Engineer: A histidine sits among the largely hydrophobic helices of this site, on an inner membrane protein from Enterobacteriaceae. The target sequence is: MCNPGQVNIASIQDALSHAMSTATTDADRWSLRSDAECHRDAILDALSFIGTAMQDCTTSATPHPFSQADLKRLSGFLISAPYLIQGMSAVIESYEEPATSGEARHV

The starting 91-residue minibinder is: DDDDDAAISSILSPLRSVLVDVLEAFDIVFGGGIDVEEMVASVLDKFRSERPLREAVKNDDDDAIAAAIVRIFFATFRVYRRLRERRRRRR

In silico complex, binder last:
């Protein structure tokens, strides 16, 4: 697949942005919105946890609890989180505002 | 079907990588102790055999492929939550 079909965090955000347009029933639309809100909340909680843990490391003589491998994974998450939050928010907004969010409004 | 399986793998392999990265971070943060790599592989194996994904790939239907990616992404997050709940309940 070309650039649109290459799966990475940006392509996942793009898929999320159009997910509501492919839902065929009210139940599917609600399920997408509910899942997106739940996942966005979890991502935000994880960001808060990481931020607090880092802040505690700056004010404590105690060594931080994270291994090098942990830090590698958490940093990858921090890079990905904004894309995921934007994608989840796009799902929620599309449910609440049925007008299209771009040039492909109709068709 | 074997040609369709190769095309499906070209979609699922990078999706697996993203899911493992995100859910490994969740497991660090929330303390689940879940074997994320094994769990993600199990979920993706189930979706590999499902007809909607196979049909989307066979027809080169970009919208249907994108919808499948979102469904897999959300389903994997739900499985992680259920496994974490199950471990907490057993303790």
């Amino acid at each position: 697949m070309c650039n649109p079909g290459q799966v990475n965090i940006a392509s996942i955000q793009d898929a999320l942005s159009h997910a509501m347009s492919t839902a065929t029933t009210d139940a599917d639309r609600w399920s997408l919105r509910s899942d997106a809100e739940c996942h966005r909340d979890a991502i935000l909680d994880a960001l808060s946890f990481i931020g607090t843990a880092m802040q505690d490391c700056t004010t404590s003589a105690t060594p931080h609890p994270f291994s090098q491998a942990d830090l590698k994974r958490l940093s990858g998450f921090l890079i990905s989180a904004p894309y995921l939050i934007q994608g989840m928010s796009a799902v929620i907004e599309s449910y609440e505002e049925p007008a299209t969010s771009g040039e492909a409004r109709h068709v | 079907d074997d040609d369709d399986d190769a095309a499906i793998s070209s979609i699922l392999s990078p999706l697996r990588s993203v899911l493992v990265d995100v859910l490994e971070a969740f497991d660090i943060v929330f303390g689940g102790g879940i074997d994320v790599e094994e769990m993600v592989a199990s979920v993706l194996d189930k979706f590999r055999s499902e007809r909607p994904l196979r049909e989307a790939v066979k027809n080169d239907d970009d919208d249907a492929i994108a919808a499948a990616i979102v469904r897999i992404f959300f389903a994997t997050f739900r499985v992680y939550r259920r496994l974490r709940e199950r471990r907490r309940r057993r303790r």

Analyst: All structures and binding changes here are computed, not measured. Binder helices 1 and 4 form the interface, and each step is compared with the best design so far.

Engineer: Does F26→I, in helix 1, disrupt association with the target?

Analyst: No, predicted association is promoted, and I26 stays. The phenylalanine touches target A42, I43, A46 and F77; isoleucine keeps only A42. Binder V18, D21 and V22 gain contacts while I28 loses some, so the smaller side chain may let the helix settle differently.

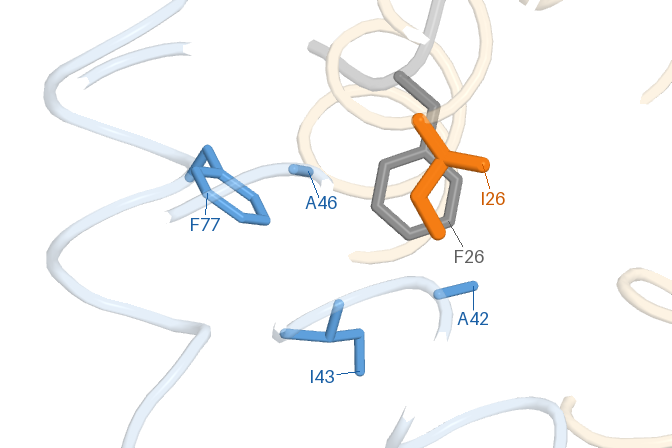
F26→I near target A42, I43, A46 and F77, with the old side chain gray, the new orange and target residues blue. In every panel, a dashed line is a polar contact in that particular model; the description keeps to bonds found in a majority of the models.

Engineer: Suppose I11→Q and D63→N were introduced. What would happen?

Analyst: Predicted binding weakens sharply, so both are dropped. Polar glutamine gives up I11's hydrophobic contact with target V7, a possible cause. Position 63, in helix 4, has no stable contact either way.

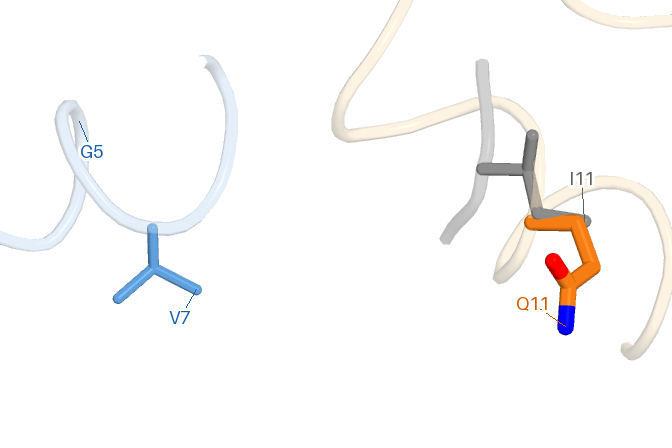
I11→Q near target G5 and V7.

Engineer: Does the V29→I, A66→D variant show enhanced affinity?

Analyst: No, predicted affinity is diminished. I29 adds target I50 to A46 and F49, but binder positions 18, 22 and 26 lose contacts. D66 still touches target A15 while bringing negative charge near target D14, which may repel it.

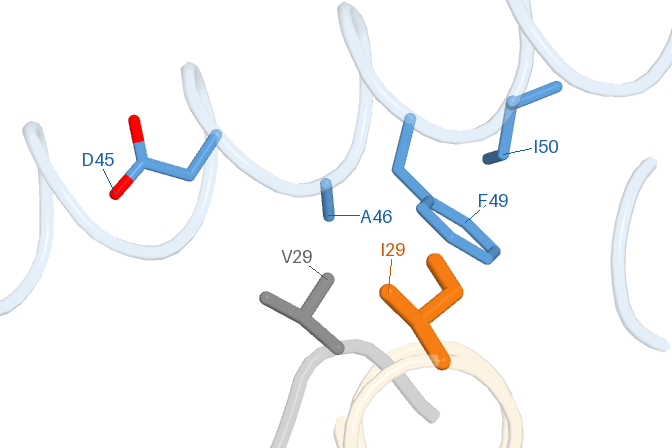
V29→I near target A46, F49 and I50.

Engineer: Do D21→L and V22→T together disrupt association?

Analyst: Yes, severely in the prediction, which finds no reliable binding arrangement. Beforehand, D21 lies against target G76, and V22 against target I43, F77 and L84. Neither mutation can be blamed individually.

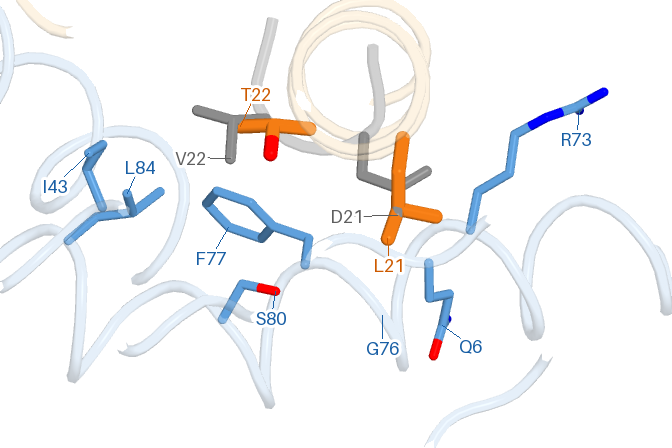
D21→L and V22→T near target I43, G76, F77 and L84.

Engineer: Suppose we introduce V22→I and A67→V?

Analyst: Binding would probably weaken greatly; no convincing complex emerges. Both add bulk, one against target I43, F77 and L84, the other where alanine grazes target T22. Crowding is plausible.

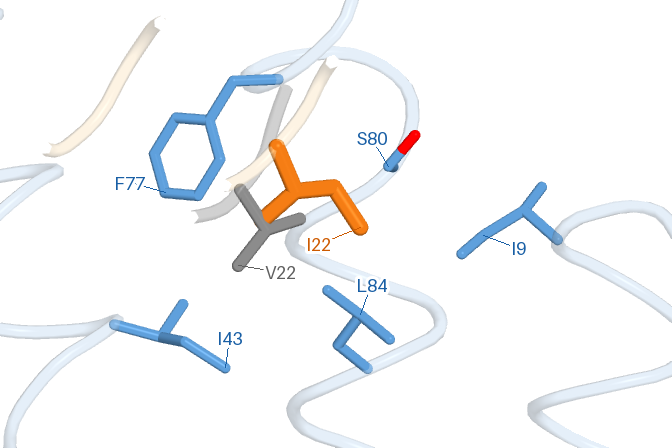
V22→I near target I43, F77 and L84.

Engineer: Does the D21→N, F73→Y variant show enhanced affinity?

Analyst: Yes, predicted affinity is enhanced, and both carry forward. N21 keeps target G76. In helix 4, tyrosine retains target L84 and M88, gives up I12 and L16, and hydrogen-bonds to the histidine, H39. A ring with a polar tip seems suited to this mixed surface, though the pair shares the credit.

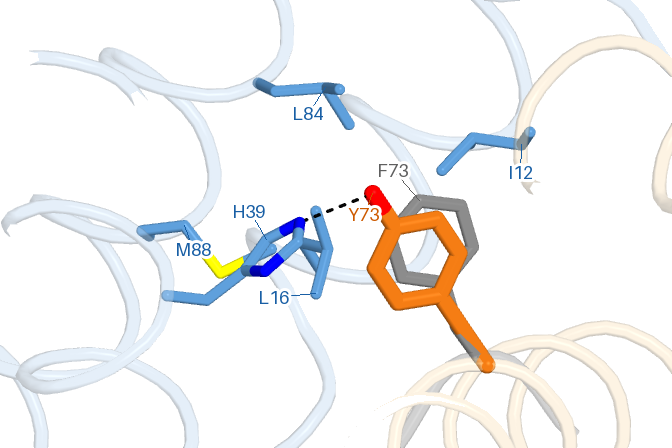
F73→Y near target I12, L16, H39, L84 and M88.

Engineer: Do L15→I and F74→L disrupt association?

Analyst: Yes, heavily: the modelled complex is no longer credible. Binder L15 rests on target I12, while F74 spans target L16, L32, D35, A36 and M88. Leucine may underfill that pocket, though the altered branching at 15 could also matter.

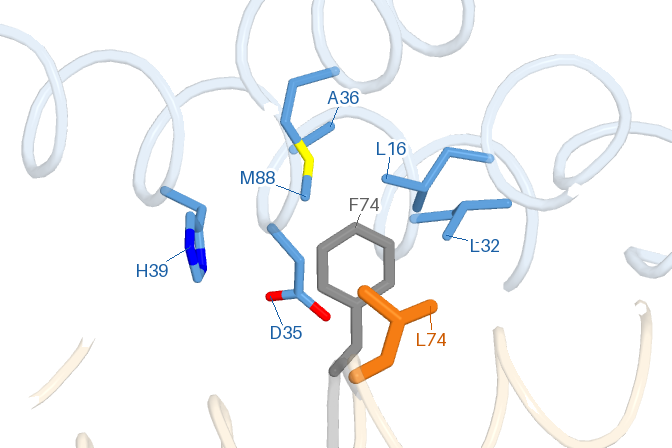
F74→L near target L16, L32, D35, A36 and M88.

Engineer: Suppose the binder takes Y73→T and F77→L?

Analyst: Expect much weaker binding. T73 touches only target L16, losing the H39 hydrogen bond and the packing on L84 and M88. L77 keeps target H39 but loses C38. Threonine is probably too short to replace the ring.

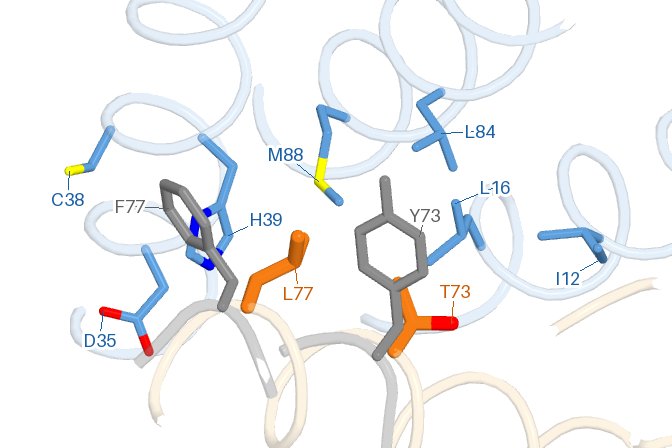
Y73→T and F77→L near target L16, C38, H39, L84 and M88.

Engineer: Does the V22→T, I28→L variant show enhanced affinity?

Analyst: Yes, predicted affinity rises, and both are kept. Threonine, similar in shape to valine, holds target F77 and L84 and recovers I43. L28 stays on target F49, and binder V18 gains L84. So the earlier setback with V22→T probably reflects D21→L or the different background.

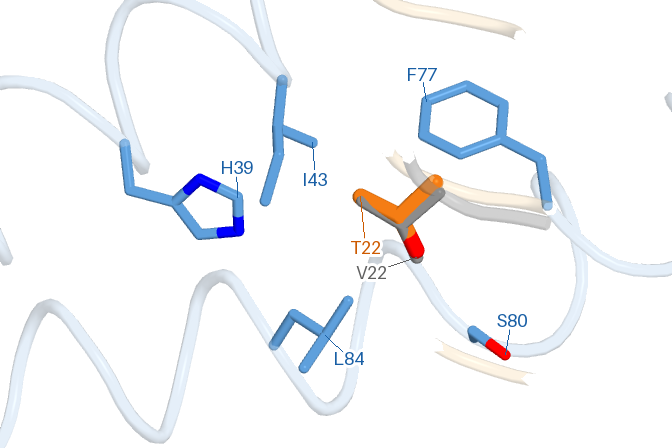
V22→T near target I43, F77 and L84.

Engineer: Does A7→I disrupt association?

Analyst: No, predicted association is unaffected, and alanine stays. Early in helix 1, it only brushes target P4, and isoleucine finds no lasting partner.

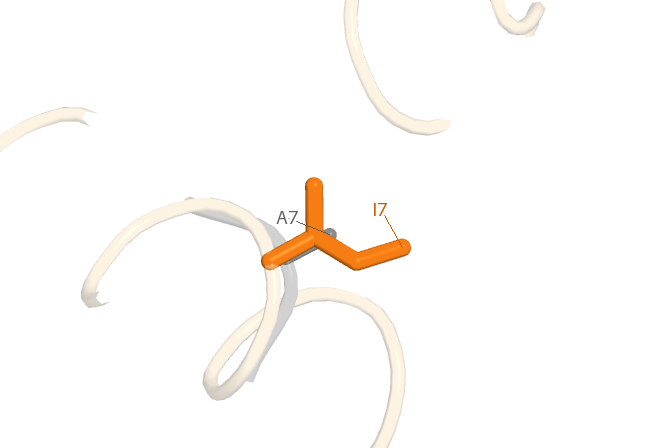
A7→I, with no target residue near enough to draw.

Engineer: Suppose P14→R and V29→A were introduced?

Analyst: Binding would probably weaken. Arginine still touches target V7, as proline does. A29 keeps target A46 and F49 but loses D45, and binder T22 loses target I43. Looser packing along helix 1 may explain it.

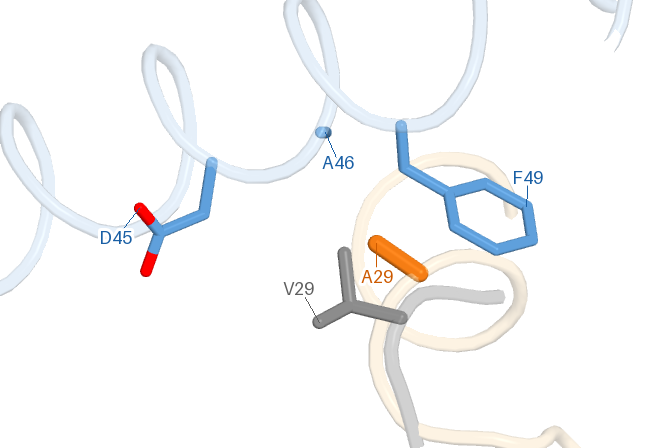
V29→A near target D45, A46 and F49.

Engineer: Does the D62→E, F77→V variant show enhanced affinity?

Analyst: Yes, in the prediction, and both carry forward. Position 62 loses target M1, and V77 keeps H39 without C38. Meanwhile binder I69, Y73 and R78 gain packing on target A15, L16 and D35 respectively, though V70 loses L16. Removing the ring may let helix 4 reseat.

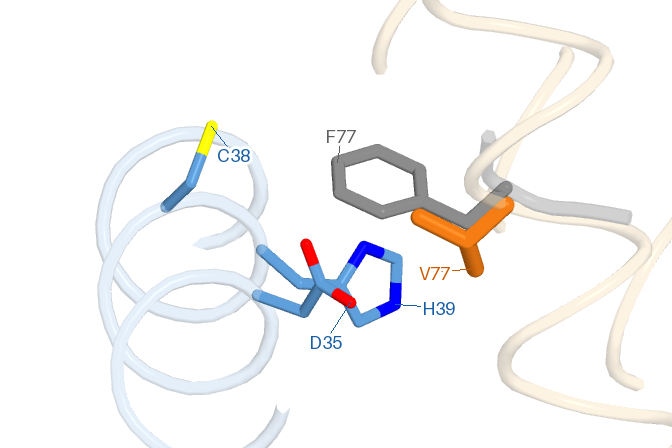
F77→V near target D35, C38 and H39.

Engineer: Do L15→N and T22→L disrupt association?

Analyst: Yes, drastically; no dependable complex is predicted. Asparagine puts a polar group where leucine meets target I12, and L22 may overfill the space by target I43, F77 and L84.

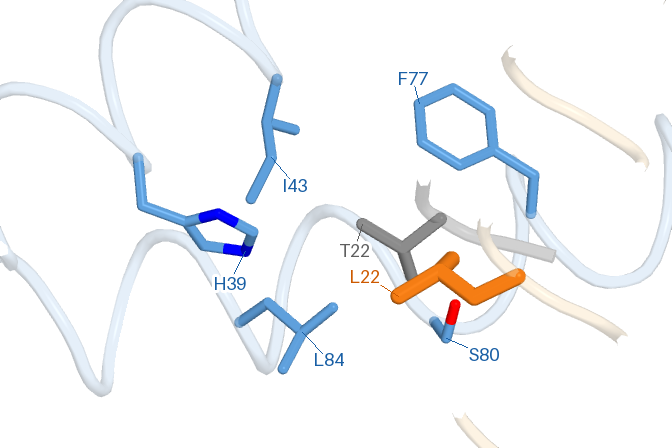
T22→L near target I43, F77 and L84.

Engineer: Suppose we introduce S9→D and E62→D?

Analyst: Probably little change in binding, and neither is kept. Neither position holds a steady target contact before or after. This hints that F77→V matters more than D62→E in their earlier pairing.

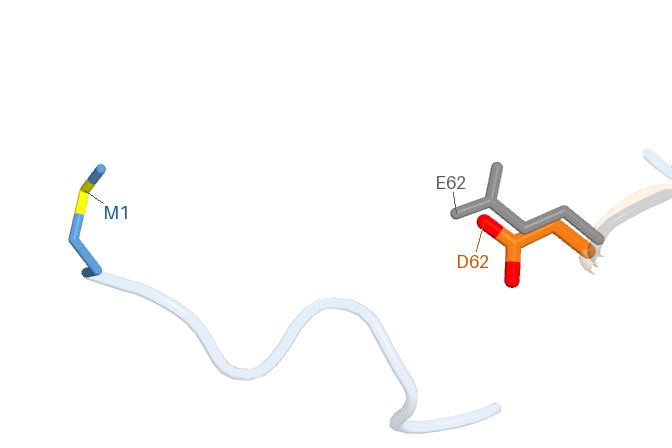
E62→D near target M1.

Engineer: Does the L28→K, V77→L variant show enhanced affinity?

Analyst: No, predicted affinity is comparable, so the design stands. Lysine still lies on target F49, presumably through its hydrocarbon stem. L77 keeps target H39, although binder Y73 loses M88 and R78 loses packing on D35. Tolerance of L77 here points to Y73→T as the earlier problem.

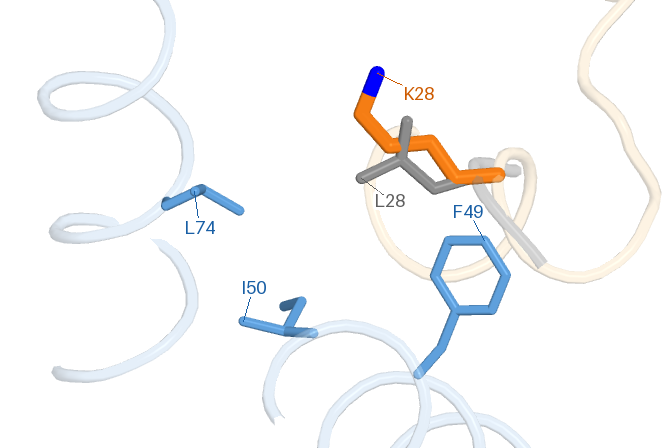
L28→K near target F49, I50 and L74.

Engineer: Do N21→D and T22→V disrupt association?

Analyst: No, predicted association is essentially unaffected, and neither is adopted. Both positions lose target F77, but D21 keeps G76 and V22 keeps I43 and L84. This suggests their earlier partners, F73→Y and I28→L, may account for those gains.

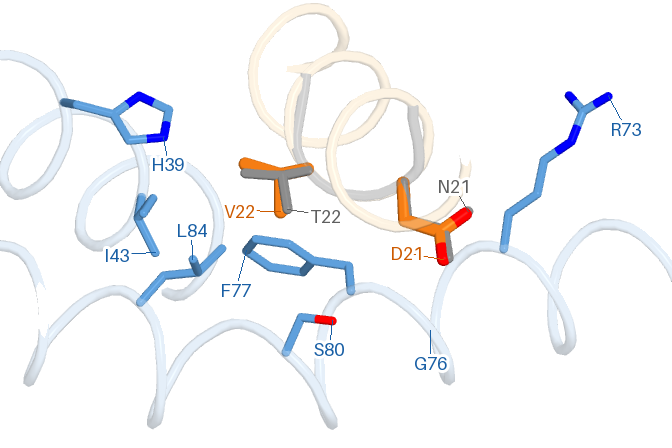
N21→D and T22→V near target I43, G76, F77 and L84.

Engineer: Which design is best overall?

Analyst: The one carrying D21→N, V22→T, F26→I, I28→L, D62→E, F73→Y and F77→V. Its modelled interface is confident, and its predicted binding is far better than at the start: DDDDDAAISSILSPLRSVLVNTLEAIDLVFGGGIDVEEMVASVLDKFRSERPLREAVKNDDEDAIAAAIVRIYFATVRVYRRLRERRRRRR

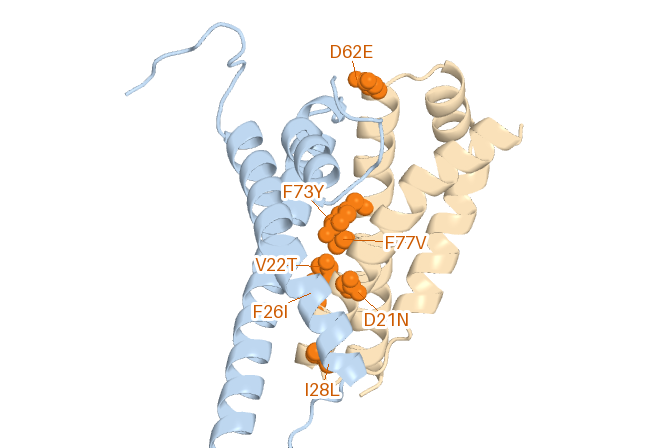
The final complex, with the target pale blue, the binder pale orange and side chains changed from the start as orange spheres.

Engineer: What does this target want from a binder?

Analyst: The predictions favor closely fitted hydrophobic packing from two helices, although paired mutations leave individual roles uncertain. On helix 1, that means I11 and L15 against target V7 and I12, a compact valine or threonine at 22 against target I43 and L84, isoleucine over phenylalanine at 26, and valine at 29 against target A46 and F49.

On helix 4, they favor Y73 hydrogen-bonding to target H39, F74 filling the pocket by target L16, L32 and M88, and valine or leucine at 77. Binder E24 pairs with target R73, and binder R78 and R81 with target D35.

They disfavor variants with extra bulk at 22, leucine at 21, polar residues at 11 or 15, smaller side chains at 73 or 74, or an acid at 66 beside target D14.